How can a small helical protein grip a surface where tyrosines and aliphatic side chains lie among glycines and charged groups? That is the problem posed by our target, a winged helix DNA-binding domain-containing protein from Actinomycetes.

Target: MTGAGQMLDDAVQVALHAAANRQLAVARQSREHSSTSAQRLSRRKRETMLRERREAEYHQARVLLLISAFAGKTGVFDGLTKLAKLDFLLRYPVFLERLAETGVTALELDDVTRPTPEERGAVESRMLRYKYGPWDDRYYGIIGALVGRGLVEYVSGRRGNVTLRLTDGGRAIAGMLANEPPWRTTAARCDILRRAFGRMAGNSIKNLIYERLPDVVDRPRRTEI

Starting binder: MSEKNLKRIRREILEFMEANGYDLEIAGKYFSEIEDKPDDEDVDEEIMNLKMKISVEYYKKNR

Predicted complex (target, then binder):
């Protein structure tokens, strides 16, 4: 994550900021002309703000790629519950692998899509302390930011259900991200998920996950995206 | 929708909005929308949908 995280931050920043660059350019120029005290914002504070921004952009990029993989030609992605279940498998590739091992049709991993040693170690450490689950309250901020950037839009659904639509800008940014080396594995995992679950309703995916993955719960005590 | 479910939805939504610093003035229209809904099986999904609608409105107003 550290080395790949830096390359990812560069690619994500370029891709995610393209849609809103006009407004941000004015803010950056003003900040550069700030007083000497503002220029010398403590190195620690700046590093923390940059890390938090990179982490948020990483989660936004991952979710954008997932929406793009499932949206097809219509651009429509139906259901937050379905999104959270699918993104859970992206956040925890060990569980994606375990699910595939139970014999899910069309769900097959290869050298590119299997969990890395780092990904395996992180889950093992957390399994001693926490239950895992698909939902995370941070999705509201992640999706809200994607909508605010103009990459995804909220479409009024029947009975007030949330339906998401990938915009033309969102499709372009997702295409750029999928071509970047730091996103290759994520894009490949999204394609595997699309092949296996593209025609499944969110409730069917929910039932499959909970039946086959006994350590997964609907609302984890602590949530990390 | 039953009063038990409406009370739960309102409580969870108001707690969510306070935790995120959202303007509570906008809650009323969303609570009105759910009153006519059937008392069916997925109250949790309704809460998720409301949280998303409110978050989208917040980001559009403040971007």
């Amino acid at each position: 994550m550290t080395g790949a995280g830096q390359m990812l931050d560069d690619a994500v920043q370029v891709a995610l900021h393209a849609a809103a660059n006009r407004q941000l350019a004015v803010a950056r120029q003003s900040r550069e002309h700030s007083s000497t005290s503002a220029q010398r914002l403590s190195r620690r504070k700046r590093e923390t703000m940059l890390r938090e921004r990179r982490e948020a952009e990483y989660h936004q990029a991952r979710v954008l790629l997932l929406i793009s993989a499932f949206a097809g030609k219509t651009g429509v992605f139906d259901g937050l519950t379905k999104l959270a279940k699918l993104d859970f498998l992206l956040r925890y590739p060990v569980f994606l692998e375990r699910l595939a091992e139970t014999g899910v049709t069309a769900l097959e991993l290869d050298d590119v899509t299997r969990p890395t040693p780092e990904e395996r170690g992180a889950v093992e450490s957390r399994m001693l302390r926490y239950k895992y689950g698909p939902w995370d309250d941070r999705y509201y901020g992640i999706i809200g930011a994607l909508v605010g950037r103009g990459l995804v839009e909220y479409v009024s659904g029947r009975r007030g259900n949330v339906t998401l639509r990938l915009t033309d800008g969102g499709r372009a940014i997702a295409g750029m991200l999928a071509n970047e080396p730091p996103w290759r594995t994520t894009a490949a995992r999204c394609d595997i998920l699309r092949r296996a679950f593209g025609r499944m309703a969110g409730n069917s995916i929910k039932n499959l996950i909970y039946e086959r993955l006994p350590d997964v719960v609907d609302r984890p005590r602590r949530t990390e995206i | 929708m039953s009063e038990k479910n409406l009370k739960r939805i309102r409580r969870e939504i108001l707690e969510f909005m306070e935790a995120n610093g959202y303007d509570l003035e906008i809650a009323g229209k969303y609570f009105s929308e759910i009153e006519d809904k059937p008392d069916d099986e997925d109250v949790d999904e309704e809460i998720m949908n409301l949280k998303m609608k409110i978050s989208v409105e917040y980001y559009k107003k403040n971007r």

All structures and outcomes here are computed rather than measured, so real binding may differ. Each mutant is made from the parent, the best design so far. Binder residues run from 1 to 63, and every higher number belongs to the target.

## Lys51Tyr and Lys53Trp

On the binder's third helix, Lys51 forms a salt bridge with the target's Asp137 and rests on Tyr140, while Lys53 grazes Tyr154. Is predicted binding lower or higher after Lys51Tyr and Lys53Trp?

Lower. The mutant cannot be placed reliably on the target; the lost charges or the added bulk could be responsible.

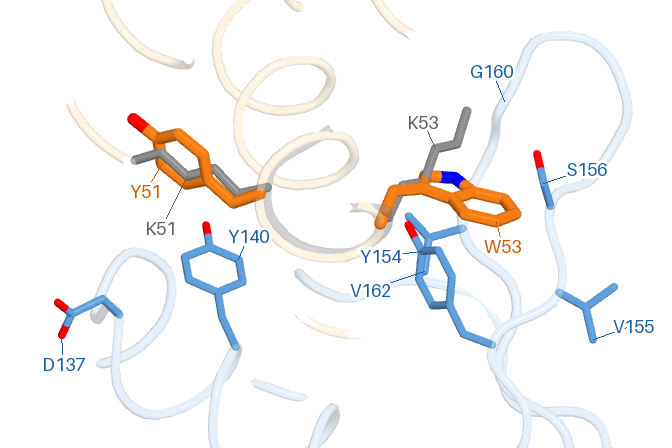
Lys51Tyr and Lys53Trp near Asp137, Tyr140 and Tyr154, with old side chains gray, new ones orange and target residues blue. Only one of the repeated predictions is pictured each time, with dashes for its possible hydrogen bonds; the text counts only contacts that most of the models share.

## Met52Val

Met52, on the same helix, nestles against Leu80, Tyr140 and Ile143. Does Met52Val raise binding?

It doesn't; predicted binding is flat, and methionine stays. Valine keeps Tyr140 and trades the other partners for Tyr154 and Val162, apparently an even hydrophobic exchange.

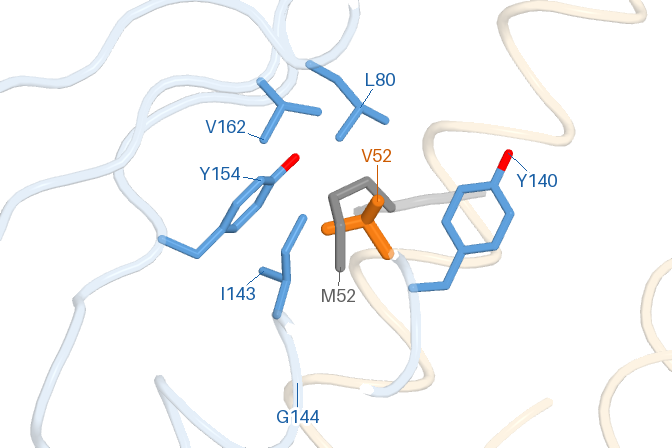
Met52Val among the target's Leu80, Tyr140, Ile143, Tyr154 and Val162.

## Glu45Asn and Asn49Asp

Earlier in that helix, Glu45 has no steady partner and Asn49 just brushes Gly160. Is there any benefit from Glu45Asn with Asn49Asp?

Yes, a large predicted benefit, and both enter the parent. Asn45 lies against Arg159 and Gly160, while Asp49 hydrogen-bonds to Tyr154 and Ser156. A carboxylate accepts hydrogen bonds well from hydroxyls, which may help, though neither substitution is tested alone.

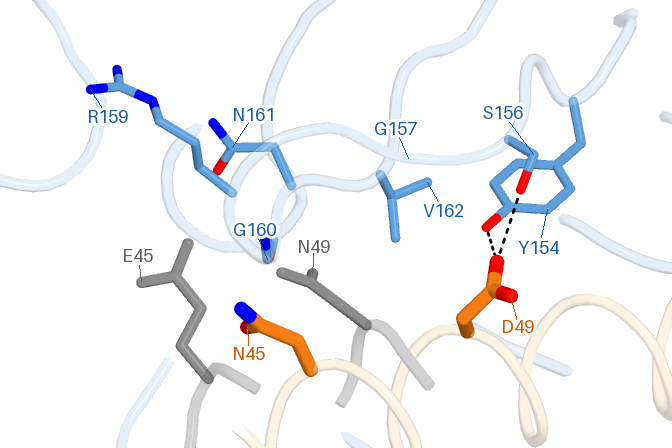
Glu45Asn and Asn49Asp beside the target's Tyr154, Ser156, Arg159 and Gly160.

## Ser55Thr

Ser55 sits against Tyr140. Is binding lower or higher after Ser55Thr?

Higher, by prediction, so threonine is kept. It touches the same tyrosine, and its extra methyl group probably makes a snugger fit.

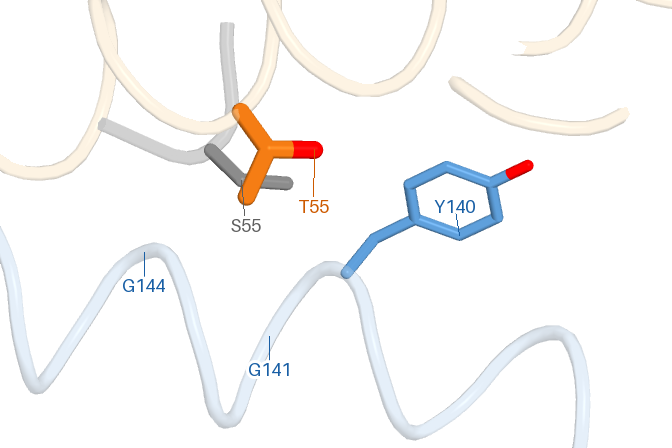
Ser55Thr near the target's Tyr140, Gly141 and Gly144.

## Lys53Tyr and Tyr59Pro

Lys53 skims Tyr154 and Ser156, and Tyr59 covers Gly141, Gly144 and Ala145 on a target helix. Do Lys53Tyr and Tyr59Pro raise binding?

They don't; predicted binding falls sharply, with no dependable arrangement of the complex. Proline removes a ring suited to that flat patch and may distort the binder's helix, though Tyr53 could also contribute.

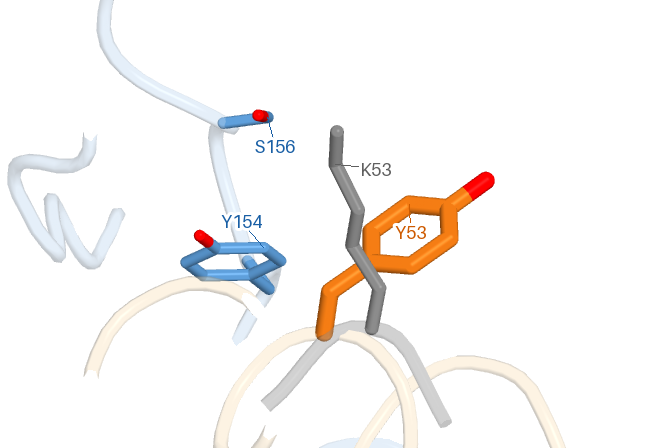
Lys53Tyr, laid onto the parent's pose, near the target's Tyr154 and Ser156.

## Lys51Ile

Lys51 still pairs with Asp137 and leans on Tyr140. Any benefit from Lys51Ile?

None; it is a severe predicted liability. Isoleucine keeps touching Tyr140, but the salt bridge disappears and the binder shifts. Hydrophobic contact alone seems insufficient here.

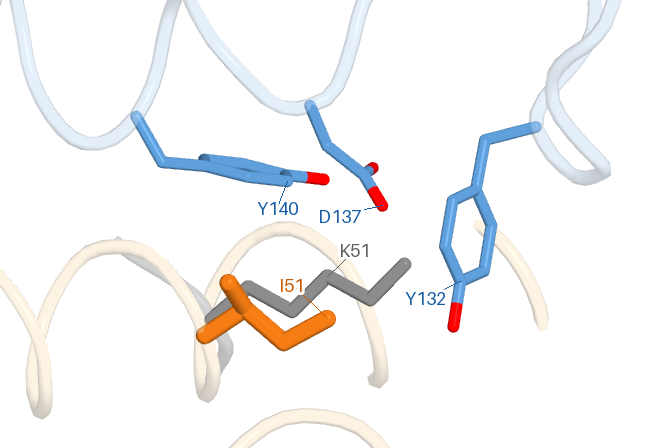
Lys51Ile beside the target's Tyr132, Asp137 and Tyr140.

## Positions 49, 52, 56 and 60

Asp49 bonds to Tyr154 and Ser156, and Met52 now contacts Tyr140, Ile143 and Tyr154. Val56 meets Tyr154 and Val147, which Lys60 scarcely reaches. Where does binding go after Asp49Ser, Met52Leu, Val56Trp and Lys60Ile?

Far lower, in the prediction, and no convincing complex emerges. Tryptophan may overcrowd valine's place, but we cannot separate it from its companions.

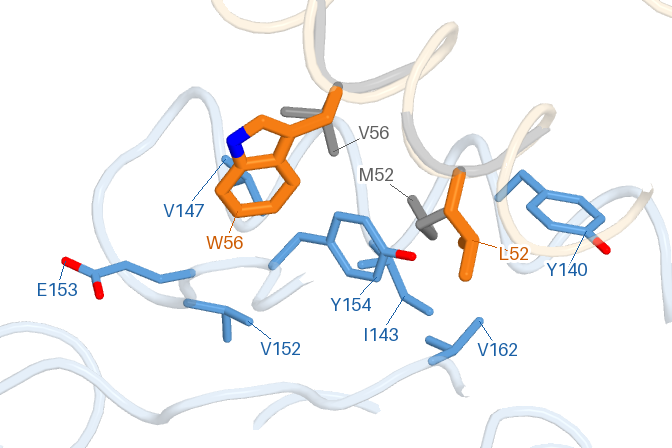
Met52Leu and Val56Trp, overlaid on the parent's pose, near the target's Tyr140, Val147 and Tyr154.

## Glu15Arg and Met52Gln

Glu15, on the first helix, makes no lasting contact, whereas Met52 sits among Tyr140, Ile143 and Tyr154. Do Glu15Arg and Met52Gln strengthen binding?

They don't; they greatly weaken modelled binding and leave the placement uncertain. Since valine was tolerated at 52, a polar amide in hydrophobic surroundings is a plausible cause, although the charge reversal at 15 may matter too.

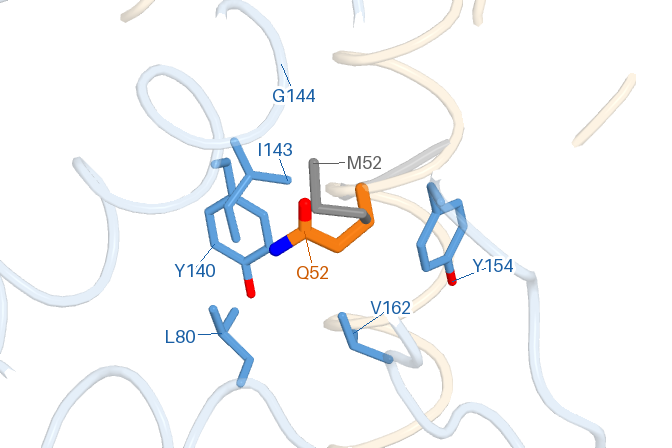
Met52Gln, superposed on the parent's pose, among the target's Tyr140, Ile143 and Tyr154.

## Positions 24, 35 and 51

Leu24 and Glu35, on the second helix, lack steady target partners; Lys51 has Asp137 and Tyr140. Is anything gained from Leu24Asp, Glu35Leu and Lys51Arg?

No, the set is a predicted liability. Arg51 retains Tyr140 without the salt bridge, and residues 24 and 35 remain unengaged. Lys53 settles against Tyr154, while Arg63 approaches the similarly charged Arg149. Poorer electrostatics might explain the decline.

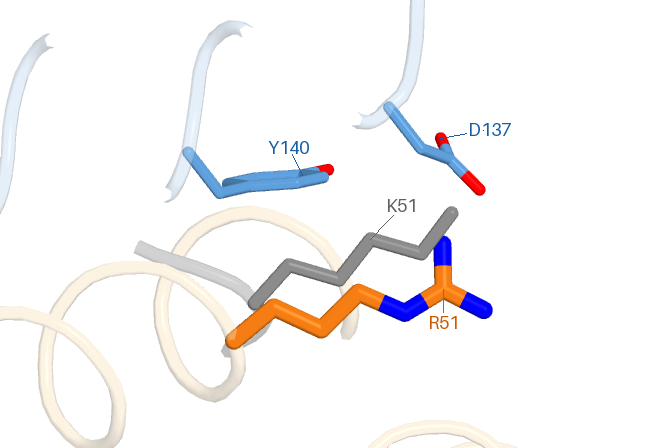
Lys51Arg beside the target's Asp137 and Tyr140.

## Positions 16, 55, 59 and 63

Phe16, on the first helix, and Thr55 both touch Tyr140. Tyr59 covers the glycine-rich patch, and the terminal Arg63 grazes Gly148. Is binding lower or higher after Phe16Arg, Thr55Val, Tyr59Asn and Arg63Glu?

Much lower, as computed. The new contacts cannot be assigned, but exchanging two aromatic rings for polar groups probably costs packing.

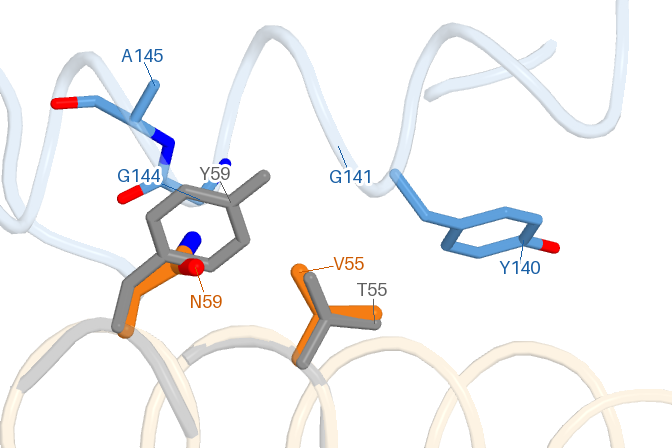
Thr55Val and Tyr59Asn, laid onto the parent's pose, by the target's Tyr140, Gly141, Gly144 and Ala145.

## Positions 52, 53, 56 and 63

Met52 and Val56 share Tyr154, while Lys53 and Arg63 touch the target only lightly. Do Met52Val, Lys53Asn, Val56Met and Arg63Thr raise binding?

They don't; expected binding drops steeply, without a trustworthy placement. Met52Val was neutral in an earlier parent, so suspicion falls on the others or on the combination.

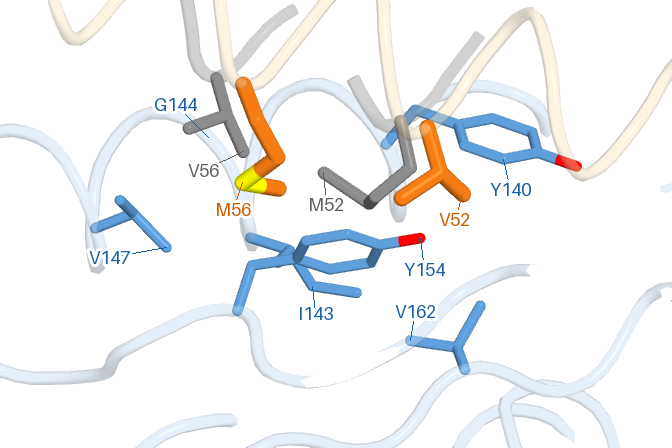
Met52Val and Val56Met near the target's Tyr140, Ile143, Val147 and Tyr154.

## Val56Phe and Arg63Thr

Val56 fits against Val147 and Tyr154, and Arg63 brushes Gly148. Any benefit from Val56Phe with Arg63Thr?

None; the predicted loss is large, and the binder's position is unresolved. A phenyl ring may be too big here, though losing the arginine could also count.

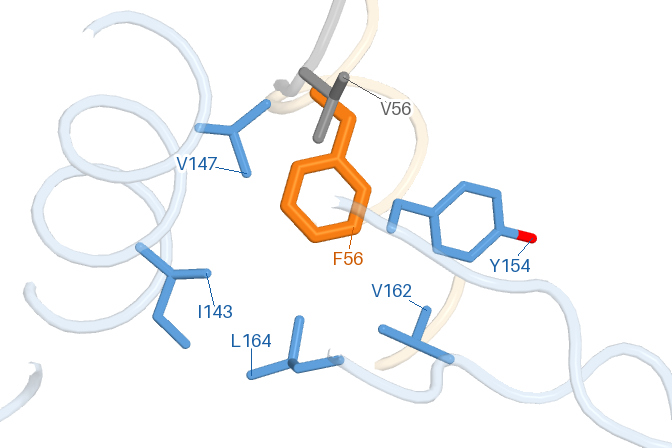
Val56Phe, overlaid on the parent's pose, near the target's Ile143, Val147 and Tyr154.

## Positions 16, 56, 60 and 63

Phe16 rests on Tyr140 and Val56 on Val147 and Tyr154, with Lys60 and Arg63 at the fringe. Does binding fall or rise after Phe16Ala, Val56Leu, Lys60Arg and Arg63Gln?

It is predicted to fall a long way, again with no reliable complex. Every enlargement of Val56 has accompanied a heavy loss, suggesting limited room, but none has come alone.

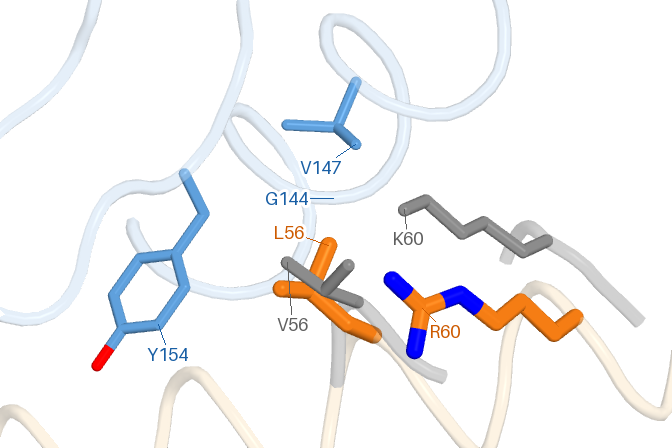
Val56Leu and Lys60Arg, superposed on the parent's pose, near the target's Gly144, Val147 and Tyr154.

## Positions 24, 51 and 53

Leu24 has no steady partner, Lys51 holds Asp137 and Tyr140, and Lys53 skims Tyr154 and Ser156. Do Leu24Asp, Lys51Arg and Lys53Ser raise predicted binding?

They do, and all three are kept. Ser53 hydrogen-bonds to Tyr154, while Asp49 leaves Tyr154 and Ser156 to touch Arg158 and bond with the backbone of Arg159 and Gly160. Asp24 stays unengaged; Arg51 keeps Tyr140, loses the salt bridge and nears the positive Arg221. Those two substitutions fared worse alongside Glu35Leu, so the difference likely lies in gaining serine, retaining Glu35, or both.

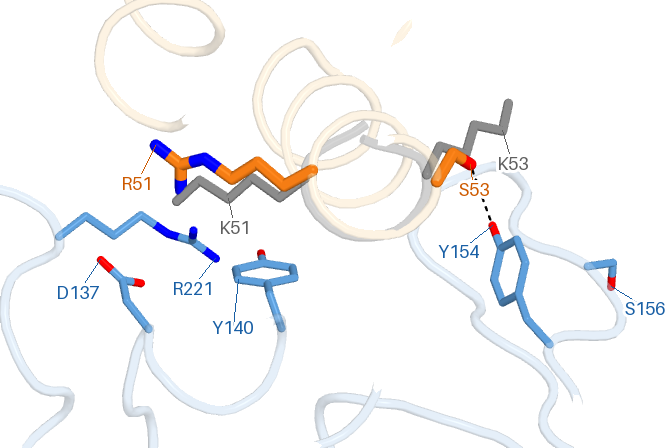
Lys51Arg and Lys53Ser with the target's Asp137, Tyr140, Tyr154, Ser156 and Arg221.

## Positions 5, 21, 38 and 46

Neither the helical Asn5 and Glu46 nor the loop residues Gly21 and Pro38 steadily touch the target. Any benefit from Asn5Glu, Gly21Asp, Pro38Val and Glu46Gln?

Yes, a predicted benefit, and all four stay. Val38 makes a backbone hydrogen bond to Lys131 and Gln46 grazes Gly160, while Glu5 and Asp21 find no partner. The binder shifts, bringing Asp24 against Asp137 and Arg138 and into a hydrogen bond with the Gly141 backbone. Phe16 leaves Tyr140, and Arg159 loses both Asn45 and its salt bridge with Glu41. Removing proline may free the loop, though no substitution can take sole credit.

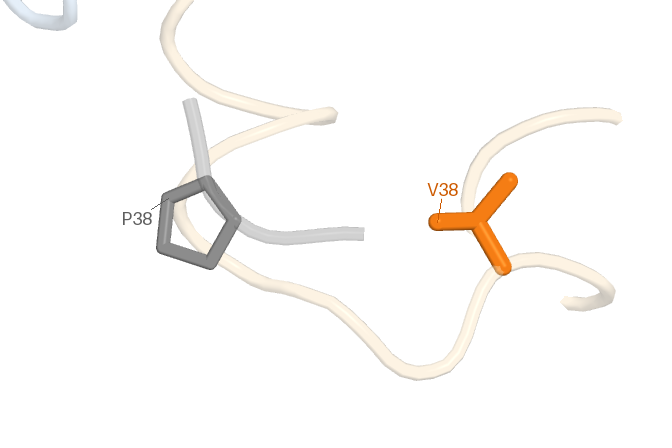
Pro38Val, with the old binder laid onto the new pose and no target residue close enough to draw.

## What does this target want?

This last mutant is the best overall, predicted to bind far better than the start, with a confidently modelled interface.

Final binder: MSEKELKRIRREILEFMEANDYDDEIAGKYFSEIEDKVDDEDVDNQIMDLRMSITVEYYKKNR

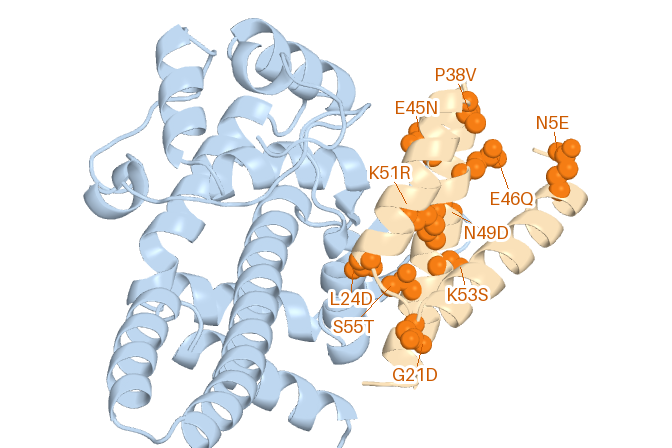
The final complex, with the target pale blue, the binder pale orange and side chains that differ from the start as orange spheres.

The predictions favor a helix that lays hydrophobic side chains across the target's Tyr140, Ile143, Val147 and Tyr154. That means methionine at binder positions 48 and 52, threonine at 55 and compact valine at 56, with Tyr59 over the glycine-rich patch. They also favor small hydrogen-bonding residues, Asp49 and Ser53, beside Tyr154, and a long, positive side chain at 51. Around this core, the final model pairs the binder's Asp36 and Asp44 with Arg221 and Lys131, and bonds Glu35 to Tyr130.

The clearest thing to avoid is isoleucine at 51. Less certainly, because they come with other substitutions, the predictions disfavor extra bulk at 56, aromatic rings at 53, a polar residue at 52 and loss of the ring at 59.